Designing an antibody against ribosomal protein Rps20

The surface this antibody covers brings together several stretches of Rps20, a small-subunit ribosomal protein, here from Sordariales. A helix rich in charged residues runs into a loop, and beside it lie the start of another helix and a loop near the N-terminus.

The target sequence is: MSGYNKEKEFGEAPKVHKIRITLSSRKVQALEKVCSELLERAKSKDLKAKGPVRLPTKTLKIMTRKTPCGEGSKTWDLYEMRIHKRLIDLTAPTEVVKQIIINIEAGVEVEVTIAA

The starting heavy and light variable domains are: VH: QVQLTESGPGLVAPSQSLSITCTVSGFSLTKYDVHWVRQPPGKGLEWLVVIRSSGRTRYNSALKSRLSISKDNSKSQVFLKMNSLQTDDTAMYYCARGDTMAYWGQGTTLTVSS VL: DIELTQSPATLSVTPGDSVSLSCRASQSIIEGHHWYQQKSHESPRLLIKYLVMLESGIPSRFSGSGSGTDFTLSINSVETEDFGMYFCQQNLSSPNTFGGGTKLEIK

Here is the predicted structure of the unmutated complex.
């Protein structure tokens, strides 16, 4: 069976894409730091970037029993988790964008989408 | 406006040292890399060295033993030094900004002649 | 070192012709390939960055294309102001290297 060289062979000619980078984290400070780093990397590569744009914060609510053994009154703990989101838009070939999103701090999730 | 301006001695004797300065305006040296590129008369372009926004440097390996680069962020100046000059170091010397070298200075001519 | 080989060395054309300039790399540099123009007694001028991105202020008659090691600068309907030297360059791998250049001259 012929080799799997898909990483080396895109198959098609490279082209410029409108690329949206969506960043999310529970840690606002880490999220802001990563956004700033990505914008600086884009600027150093002579690329125009738009953002960061603040997206609505998701709040997750998790209820658990207060007592692990189930003894006592039927009480619950409420745990809240806030997930902050930002987006950055770039116009560049995908290979250049891959260079920008390298070494993202742990705790920040990155999603890359290509706009039509 | 982004501008880069090279200044240097013009004429230098063989075996001496070159010191040339790139003075920049319209941007911060803490945000952009600066490159040095030279062009002998009638010939192509040769990359010499980069000093990155962080201060980290990378040298053309063929010239590394003779090149030194530094910068002063507060003065917006980048300094190139080259030792042991020979006549084949005669060239136009340019500084340029950024990964894509979108902005170039007008260049400064160095002639190495006895 | 990544070697860049440009061909032809000289290309003689009449204004209005469409031309293609070739740059071949000794290894893949797709995300770090750039094109420059240099007219007599001037500094180089960035035309196309990252193989396909036209630099701001550059006429749309210029375009870039290519694959991992073979790269082409195309000029649709050459104008008199386009004559001069053209260099390809890579900055993916240190040391940065330039091609030897192609001279575009009037026939």
């Amino acid at each position: 069976m012929s080799g799997y060289n898909k990483e080396k062979e895109f198959g098609e000619a490279p082209k410029v894409h409108k690329i949206r980078i969506t960043l999310s984290s529970r840690k606002v400070q880490a999220l802001e730091k990563v956004c700033s780093e990505l914008l600086e990397r884009a600027k150093s590569k002579d690329l125009k970037a738009k953002g960061p744009v603040r997206l609505p914060t998701k709040t997750l609510k998790i209820m658990t029993r207060k007592t692990p053994c189930g003894e006592g009154s039927k009480t619950w703990d409420l745990y809240e988790m806030r997930i902050h989101k930002r987006l950055i838009d770039l116009t560049a070939p995908t290979e250049v964008v891959k260079q920008i999103i390298i070494n993202i701090e742990a705790g920040v999730e990155v999603e890359v989408t290509i706009a039509a | 406006q982004v501008q880069l301006t090279e200044s240097g001695p013009g004429l230098v004797a063989p075996s001496q040292s070159l010191s040339i300065t790139c003075t920049v305006s319209g941007f911060s040296l803490t945000k952009y890399d600066v490159h040095w590129v030279r062009q002998p008369p009638g010939k192509g372009l040769e990359w010499l060295v980069v000093i990155r926004s962080s201060g980290r440097t990378r040298y053309n390996s063929a010239l590394k033993s003779r090149l030194s680069i530094s910068k002063d962020n507060s003065k917006s100046q980048v300094f190139l030094k080259m030792n042991s000059l020979q006549t084949d170091d005669t060239a136009m010397y340019y500084c340029a900004r950024g990964d894509t070298m979108a902005y170039w200075g007008q260049g400064t001519t160095l002639t190495v002649s006895s | 070192d990544i070697e860049l080989t440009q061909s032809p060395a000289t290309l003689s054309v009449t204004p209005g012709d469409s031309v293609s300039l070739s740059c071949r790399a000794s290894q893949s540099i797709i995300e770090g390939h750039h094109w420059y123009q240099q007219k007599s007694h001037e500094s180089p001028r960035l035309l196309i960055k990252y193989l396909v991105m036209l630099e701001s202020g550059i006429p749309s008659r210029f375009s870039g294309s290519g694959s991992g090691t073979d790269f082409t600068l195309s000029i649709n309907s050459v104008e008199t102001e386009d004559f001069g030297m053209y260099f390809c360059q890579q900055n993916l791998s240190s040391p940065n290297t330039f091609g030897g250049g192609t001279k575009l001259e009037i026939k």

Antibody residues carry H: for heavy or L: for light and are numbered sequentially along each chain; unprefixed residues belong to the target. All structures here are computer models, and every effect on binding is a prediction drawn from them, not a measurement. Each trial edits the best design so far, called the reference, and is compared with it.

Problem. The first trial combines H:Tyr32→Ala/H:Gly98→Ala, in CDR-H1 and CDR-H3. What happens?

Solution. Binding is predicted to be severely impaired, and no reliable pose emerges. H:Tyr32 rests against Lys43 and Ser44, while H:Gly98 grazes Ser44 and Asp46. Losing the ring may remove support, or the added methyl may crowd the loop.

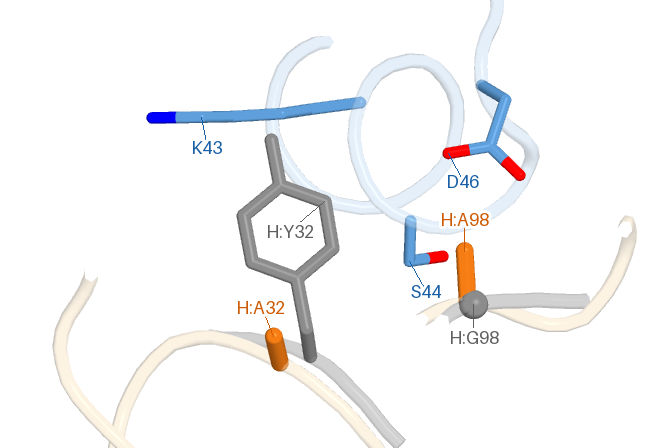
H:Tyr32→Ala/H:Gly98→Ala laid onto the reference pose near Lys43, Ser44 and Asp46, with old side chains gray, new ones orange and target residues blue. Dashes in these pictures mark polar contacts in a single prediction; the text goes by what most predictions agree on, which may be fewer bonds.

Problem. How does H:Lys31→Ser/H:Arg56→Ser/H:Asp99→Glu/L:Ile30→Lys fare?

Solution. It is expected to help, and becomes the reference. H:Glu99 keeps the aspartate's salt bridge to Lys45, and adds packing there and a backbone hydrogen bond to Asp46. Its extra length plausibly suits this spot, though no edit is isolated. The gain comes despite H:Ser31 giving up a salt bridge to Glu40 and L:Lys30 leaving Pro14. Position H:56 makes no lasting contact either way.

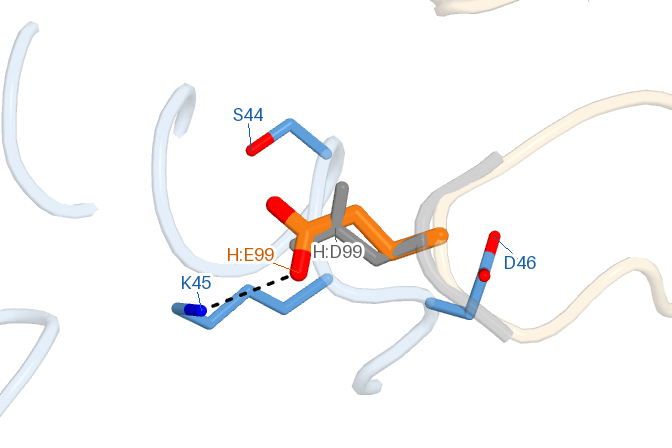
H:Asp99→Glu with Ser44, Lys45 and Asp46.

Problem. What follows from H:Ser31→Asn/H:Glu99→Gln/L:Lys49→His/L:Tyr50→Ile?

Solution. These edits are expected to hurt badly, leaving the complex uncertain. Glutamine lacks the charge that pairs with Lys45, and histidine may not reach the Asp46 backbone as L:Lys49 does. Isoleucine replaces a tyrosine that hydrogen-bonds to the Lys45 backbone and nestles against Lys45, Leu47, Pro93 and Val96. Any of these could be responsible.

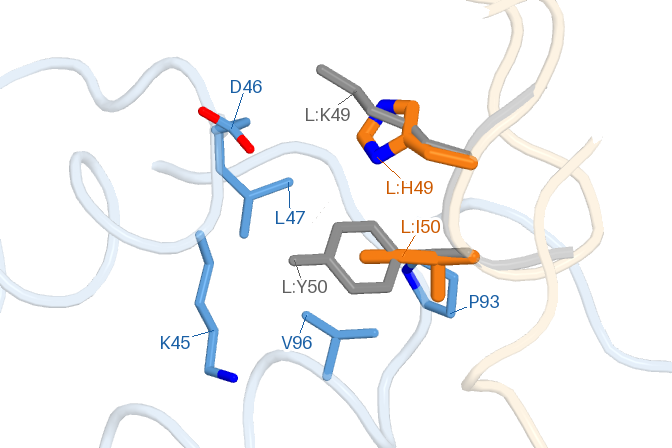
L:Tyr50→Ile/L:Lys49→His overlaid on the reference pose, with Lys45, Asp46, Leu47, Pro93 and Val96.

Problem. Where does H:Ser31→Thr/L:Leu51→Tyr, in CDR-H1 and CDR-L2, lead?

Solution. The pair is predicted to impair binding. Threonine turns a glancing contact into a hydrogen bond with Glu40 and packing against Lys43. But L:Tyr51 only brushes Lys15, whereas leucine lay against Pro14. L:Val52 also loses Pro14, and L:Tyr50 its packing with Lys45. The bulky ring may unsettle CDR-L2 by more than the new bond repays.

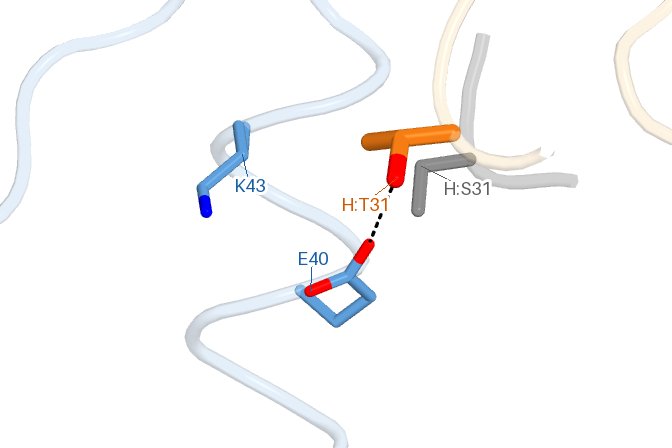
H:Ser31→Thr with Glu40 and Lys43.

Problem. And L:Tyr50→Trp/L:Leu51→Val, side by side in CDR-L2?

Solution. The prediction is that binding suffers. Valine still meets Pro14. Tryptophan keeps the hydrogen bond to the Lys45 backbone and contact with Lys45 and Val96, but loses Leu47 and Pro93. The larger ring seems a poorer match for this nonpolar patch.

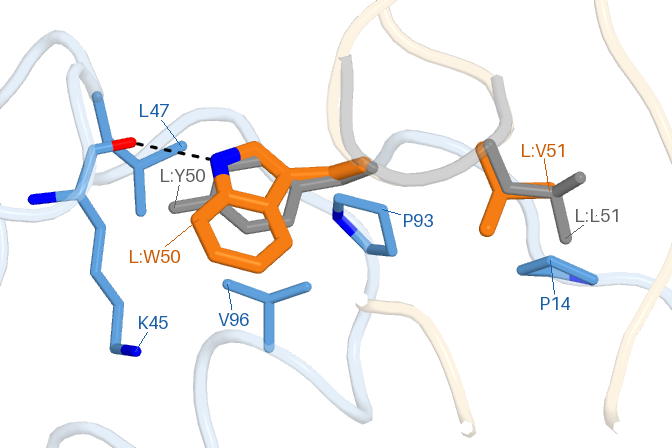
L:Tyr50→Trp/L:Leu51→Val with Pro14, Lys45, Leu47, Pro93 and Val96.

Problem. What does L:Glu31→Tyr/L:Leu92→Glu do in CDR-L1 and CDR-L3?

Solution. It is predicted to improve binding, and both edits enter the reference. The old glutamate lay against Glu95, acid beside acid. Tyrosine removes that likely repulsion and spreads along the helix over Glu95, Val96 and Gln99. Framework residue L:Ser67 also reaches Pro14. Position L:92 has no steady contact before or after, so the tyrosine is the likelier contributor.

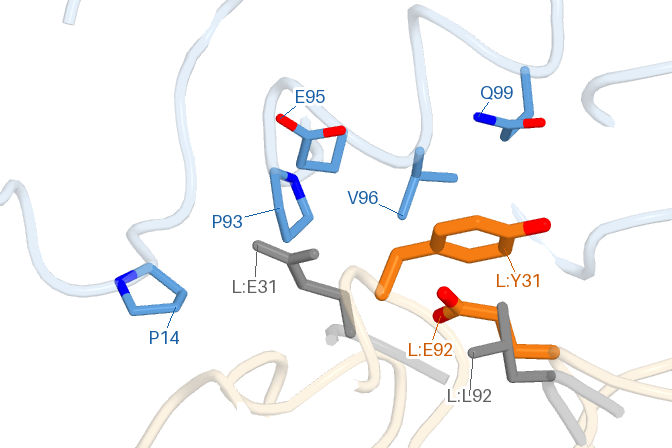
L:Glu31→Tyr/L:Leu92→Glu with Pro93, Glu95, Val96 and Gln99.

Problem. What should we make of L:Tyr50→Gln/L:Val52→Ile?

Solution. A large loss of binding is predicted, with no dependable pose. Glutamine can form hydrogen bonds but offers no ring to Leu47, Pro93 and Val96. Isoleucine also adds bulk where L:Val52 meets Pro14 and Lys15, so the cause remains open.

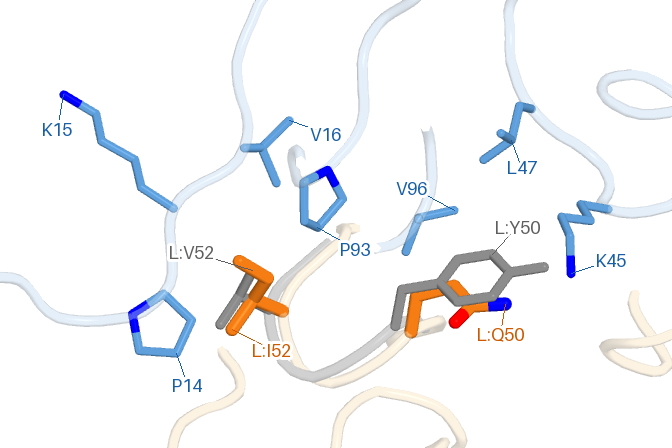
L:Val52→Ile/L:Tyr50→Gln with Pro14, Lys15, Lys45, Leu47, Pro93 and Val96.

Problem. How does the design respond to L:His33→Phe/L:Glu55→Asp?

Solution. Predicted binding is about the same, and the reference stands. Neither position holds the target before or after the edits. L:Tyr31 slips off Val96, apparently at little cost.

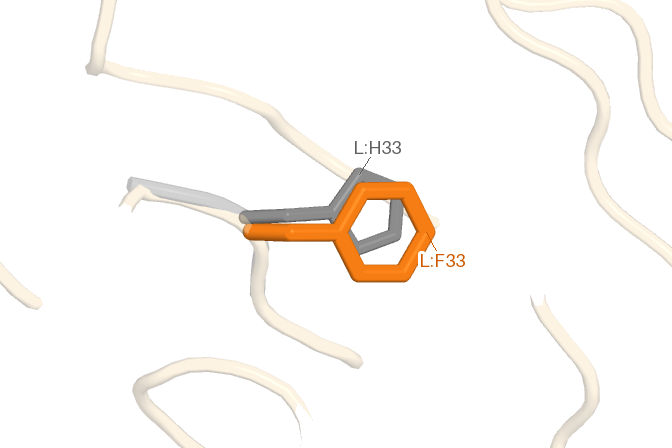
L:His33→Phe, with no target residue close enough to draw.

Problem. What comes of H:Tyr32→Arg/L:Lys30→Arg/L:Tyr50→Phe/L:Met53→Trp?

Solution. The set is expected to hurt greatly, and the antibody cannot be placed with confidence. H:Arg32 would bring positive charge beside Lys43. Phenylalanine lacks the hydroxyl that presumably bonds to the Lys45 backbone. Tryptophan may be too large where L:Met53 fits among Val16, Leu47, Ala92 and Pro93. These suspects cannot be separated.

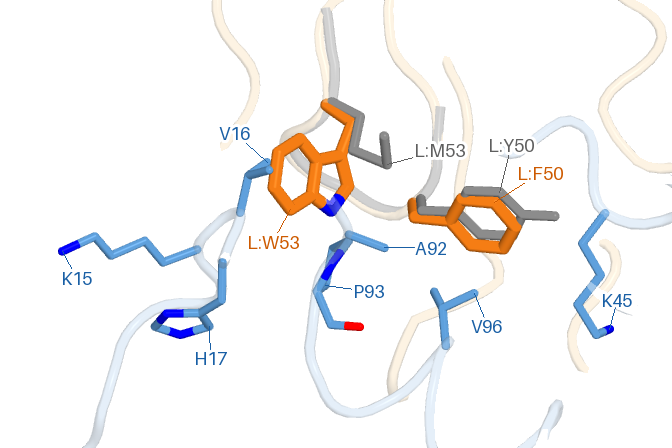
L:Met53→Trp/L:Tyr50→Phe laid onto the reference pose, with Val16, Lys45, Ala92, Pro93 and Val96.

Problem. What is the effect of H:Arg58→Tyr/L:Leu51→Val?

Solution. No real change in binding is expected, so neither edit is kept. Position H:58, in CDR-H2, stays clear of the target. Valine preserves the leucine's contact with Pro14, although L:Ser67 loses its own. This tolerance suggests that tryptophan was the trouble in the earlier L:Tyr50→Trp/L:Leu51→Val trial.

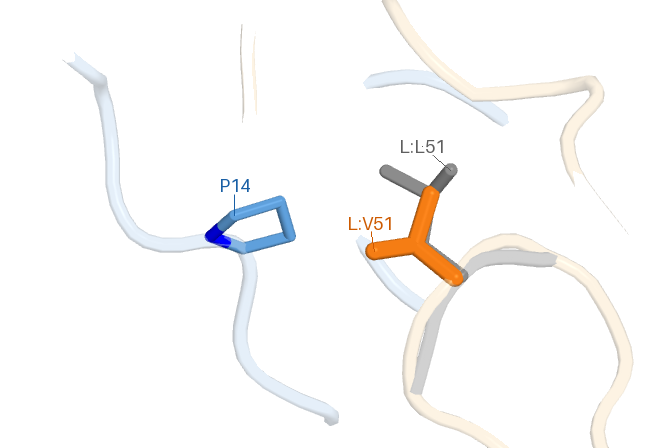
L:Leu51→Val with Pro14.

Problem. Which way does H:Arg97→Asn/H:Gly98→Tyr/H:Met101→Leu/L:Lys30→Leu go?

Solution. It is predicted to impair binding. H:Tyr98 presses against Asp46 and L:Lys49 gains a salt bridge to it, but H:97 and H:101 lose their light touch there. H:Thr100 loses its backbone hydrogen bond to Asp46, and L:Glu55 ends up near that like charge. Position L:30 still just grazes Glu95. The rearrangement around Asp46 appears to cost more than it gains.

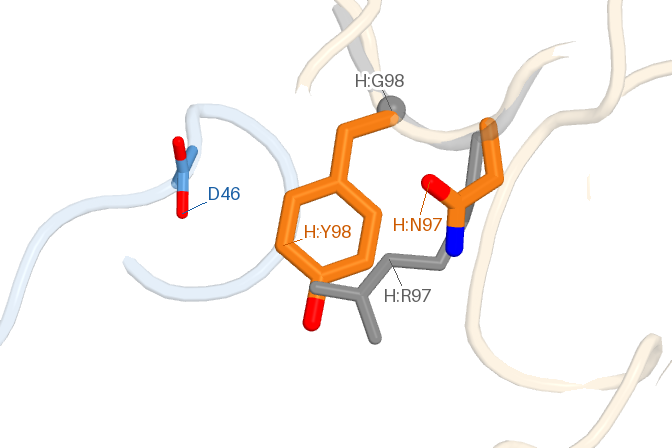
H:Gly98→Tyr/H:Arg97→Asn with Asp46.

Problem. What do you expect from L:Ile29→Leu/L:Leu51→Ile/L:Glu92→Leu/L:Ser94→Asp?

Solution. These edits are expected to hurt. L:Ile51 still touches Pro14, and the other edited positions make no steady contact in either form. L:Tyr50 does lose Pro93, perhaps through a shift in the loops, but the contacts do not clearly explain the result.

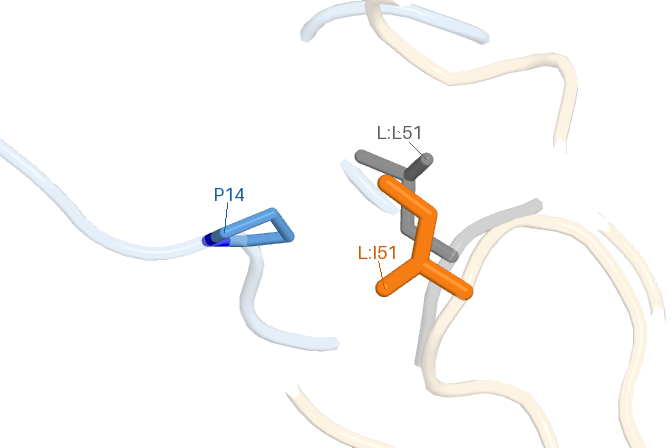
L:Leu51→Ile with Pro14.

Problem. How does H:Thr100→Ala/L:Ile29→Leu/L:Lys30→Ser/L:Pro95→Glu compare?

Solution. Binding is predicted to stay roughly level, and the reference is retained. Alanine barely reaches Asp46, giving up the threonine's hydrogen bonds and packing. L:Tyr50 loses its hydrogen bond and Pro93, and L:Tyr31 loses Val96. The edited light-chain positions gain nothing, so the contacts leave this outcome unexplained.

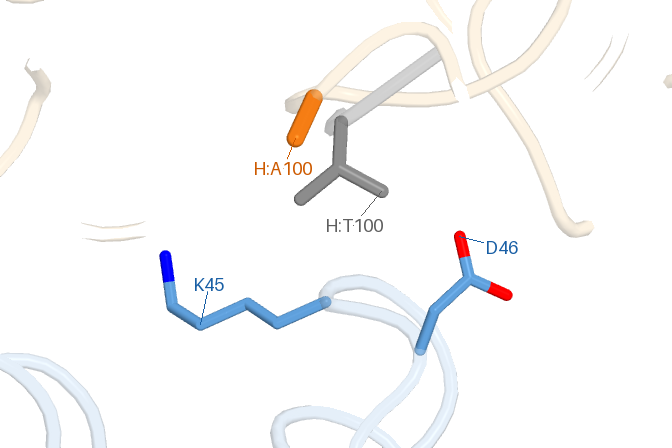
H:Thr100→Ala with Lys45 and Asp46.

Problem. What about H:Gly98→His/L:Tyr31→Met/L:Lys49→Arg/L:Met53→Gln?

Solution. Predicted binding falls sharply, and no trustworthy pose remains. Glutamine would put a polar amide in the methionine's nonpolar niche, and L:31 loses the ring covering the Glu95 helix. Histidine and arginine both add bulk near Asp46. Several of these changes could contribute.

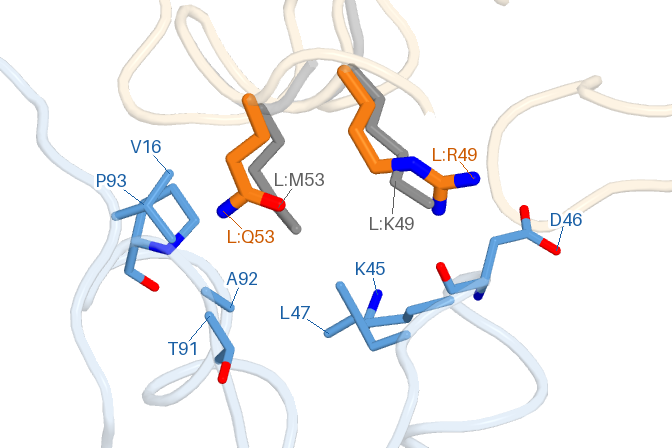
L:Met53→Gln/L:Lys49→Arg overlaid on the reference pose, with Val16, Asp46, Leu47, Ala92 and Pro93.

Problem. Where does H:Arg97→Gly/H:Gly98→Ala/L:Tyr50→Glu/L:Val52→Phe leave the design?

Solution. It is expected to hurt severely, with no settled binding mode. Glutamate would bring a charge against Leu47, Pro93 and Val96, and phenylalanine may crowd Pro14 and Lys15. The heavy-chain edits replace residues that only skim Asp46 but may shape CDR-H3.

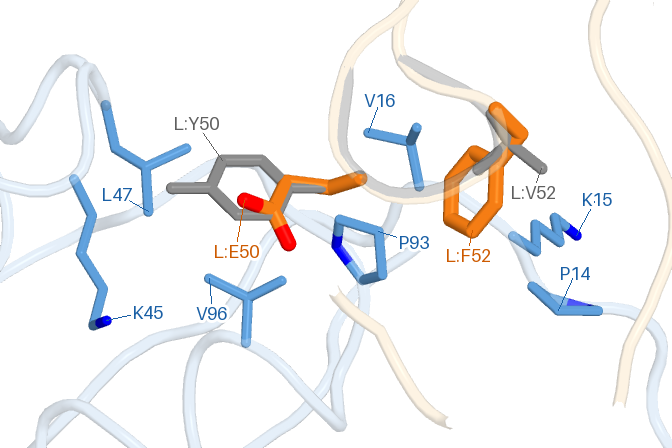
L:Val52→Phe/L:Tyr50→Glu laid onto the reference pose, with Pro14, Lys15, Leu47, Pro93 and Val96.

Problem. What results from H:Tyr32→Arg/L:Lys30→Met/L:Tyr50→His/L:Met53→Arg?

Solution. A major impairment of binding is predicted, and the models give no convincing complex. Histidine is shorter and more polar than the tyrosine it replaces. The arginines would place charge beside Lys43 and in the niche by Val16 and Leu47, both plausibly unwelcome.

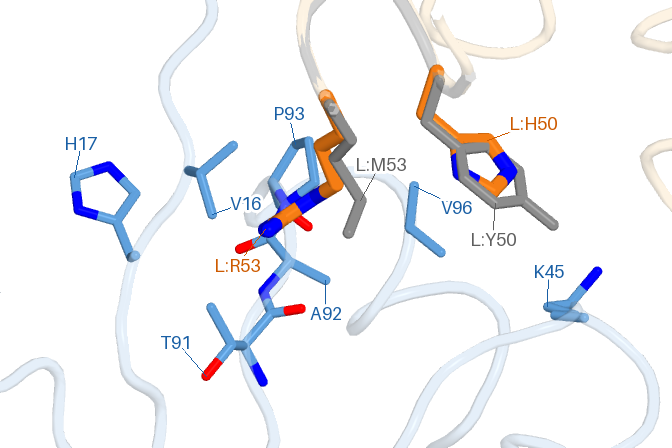
L:Tyr50→His/L:Met53→Arg overlaid on the reference pose, with Val16, Lys45, Ala92, Pro93 and Val96.

Problem. What happens with H:Gly98→Glu/H:Glu99→Leu in CDR-H3?

Solution. The pair is expected to hurt a great deal, and the pose becomes unreliable. H:Glu99 lies against Ser44 and Lys45 and forms a salt bridge to the latter, which leucine cannot do. The acid moves instead to H:98, where it would probably repel Asp46.

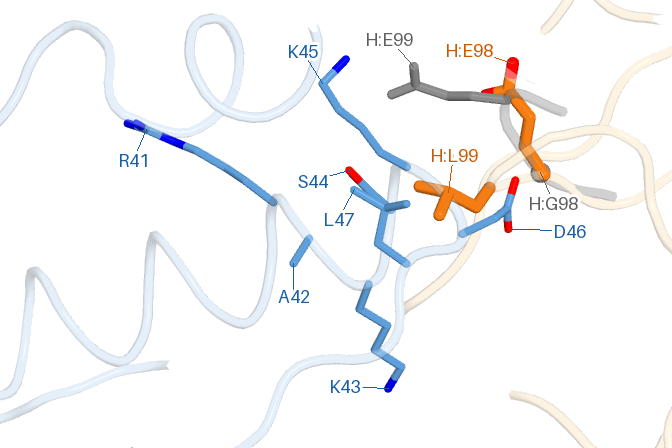
H:Glu99→Leu/H:Gly98→Glu laid onto the reference pose, with Ser44, Lys45 and Asp46.

Problem. How does L:Glu55→Asp/L:Asn91→Ser turn out?

Solution. Binding is predicted to be essentially unchanged, and the edits are not adopted. These conservative swaps in CDR-L2 and CDR-L3 involve no lasting target contact, old or new.

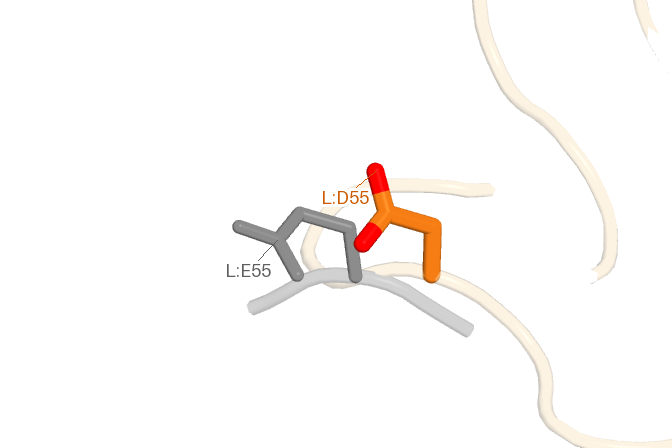
L:Glu55→Asp, with no target residue near enough to draw.

The best design overall comes from the sixth trial and carries H:Lys31→Ser/H:Arg56→Ser/H:Asp99→Glu/L:Ile30→Lys/L:Glu31→Tyr/L:Leu92→Glu. It is predicted to bind far better than the start, with a confidently modelled interface.

Its sequences are: VH: QVQLTESGPGLVAPSQSLSITCTVSGFSLTSYDVHWVRQPPGKGLEWLVVIRSSGSTRYNSALKSRLSISKDNSKSQVFLKMNSLQTDDTAMYYCARGETMAYWGQGTTLTVSS VL: DIELTQSPATLSVTPGDSVSLSCRASQSIKYGHHWYQQKSHESPRLLIKYLVMLESGIPSRFSGSGSGTDFTLSINSVETEDFGMYFCQQNESSPNTFGGGTKLEIK

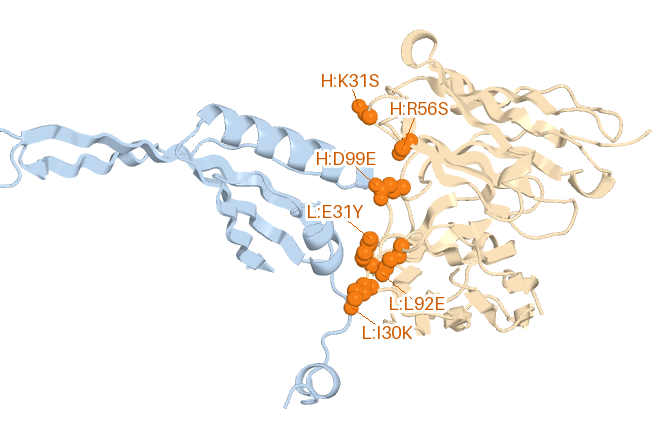
The final complex, with the target pale blue, the antibody pale orange and side chains that differ from the start as orange spheres.

What does this target want from a binder? At Lys45 and Asp46, the predictions favor glutamate at H:99 for the salt bridge, lysine at L:49 for the backbone hydrogen bond, and room left by glycine at H:98. H:Thr100 also bonds to Asp46, though one variant loses this without a predicted penalty. Nearby, H:Tyr32 covers Lys43.

On the nonpolar patch of Val16, Leu47, Ala92, Pro93 and Val96, they favor tyrosine at L:50 and flexible, nonpolar methionine at L:53. Every variant replacing either is predicted to bind worse, although always alongside other edits. Pro14 suits modest aliphatic side chains, leucine or valine at L:51 and valine at L:52. The Glu95 helix appears to prefer tyrosine to an acid at L:31.

The predictions argue against charge or extra bulk on the nonpolar patch, acids beside Asp46 or Glu95, and trading packing around Pro14 for a hydrogen bond to Glu40.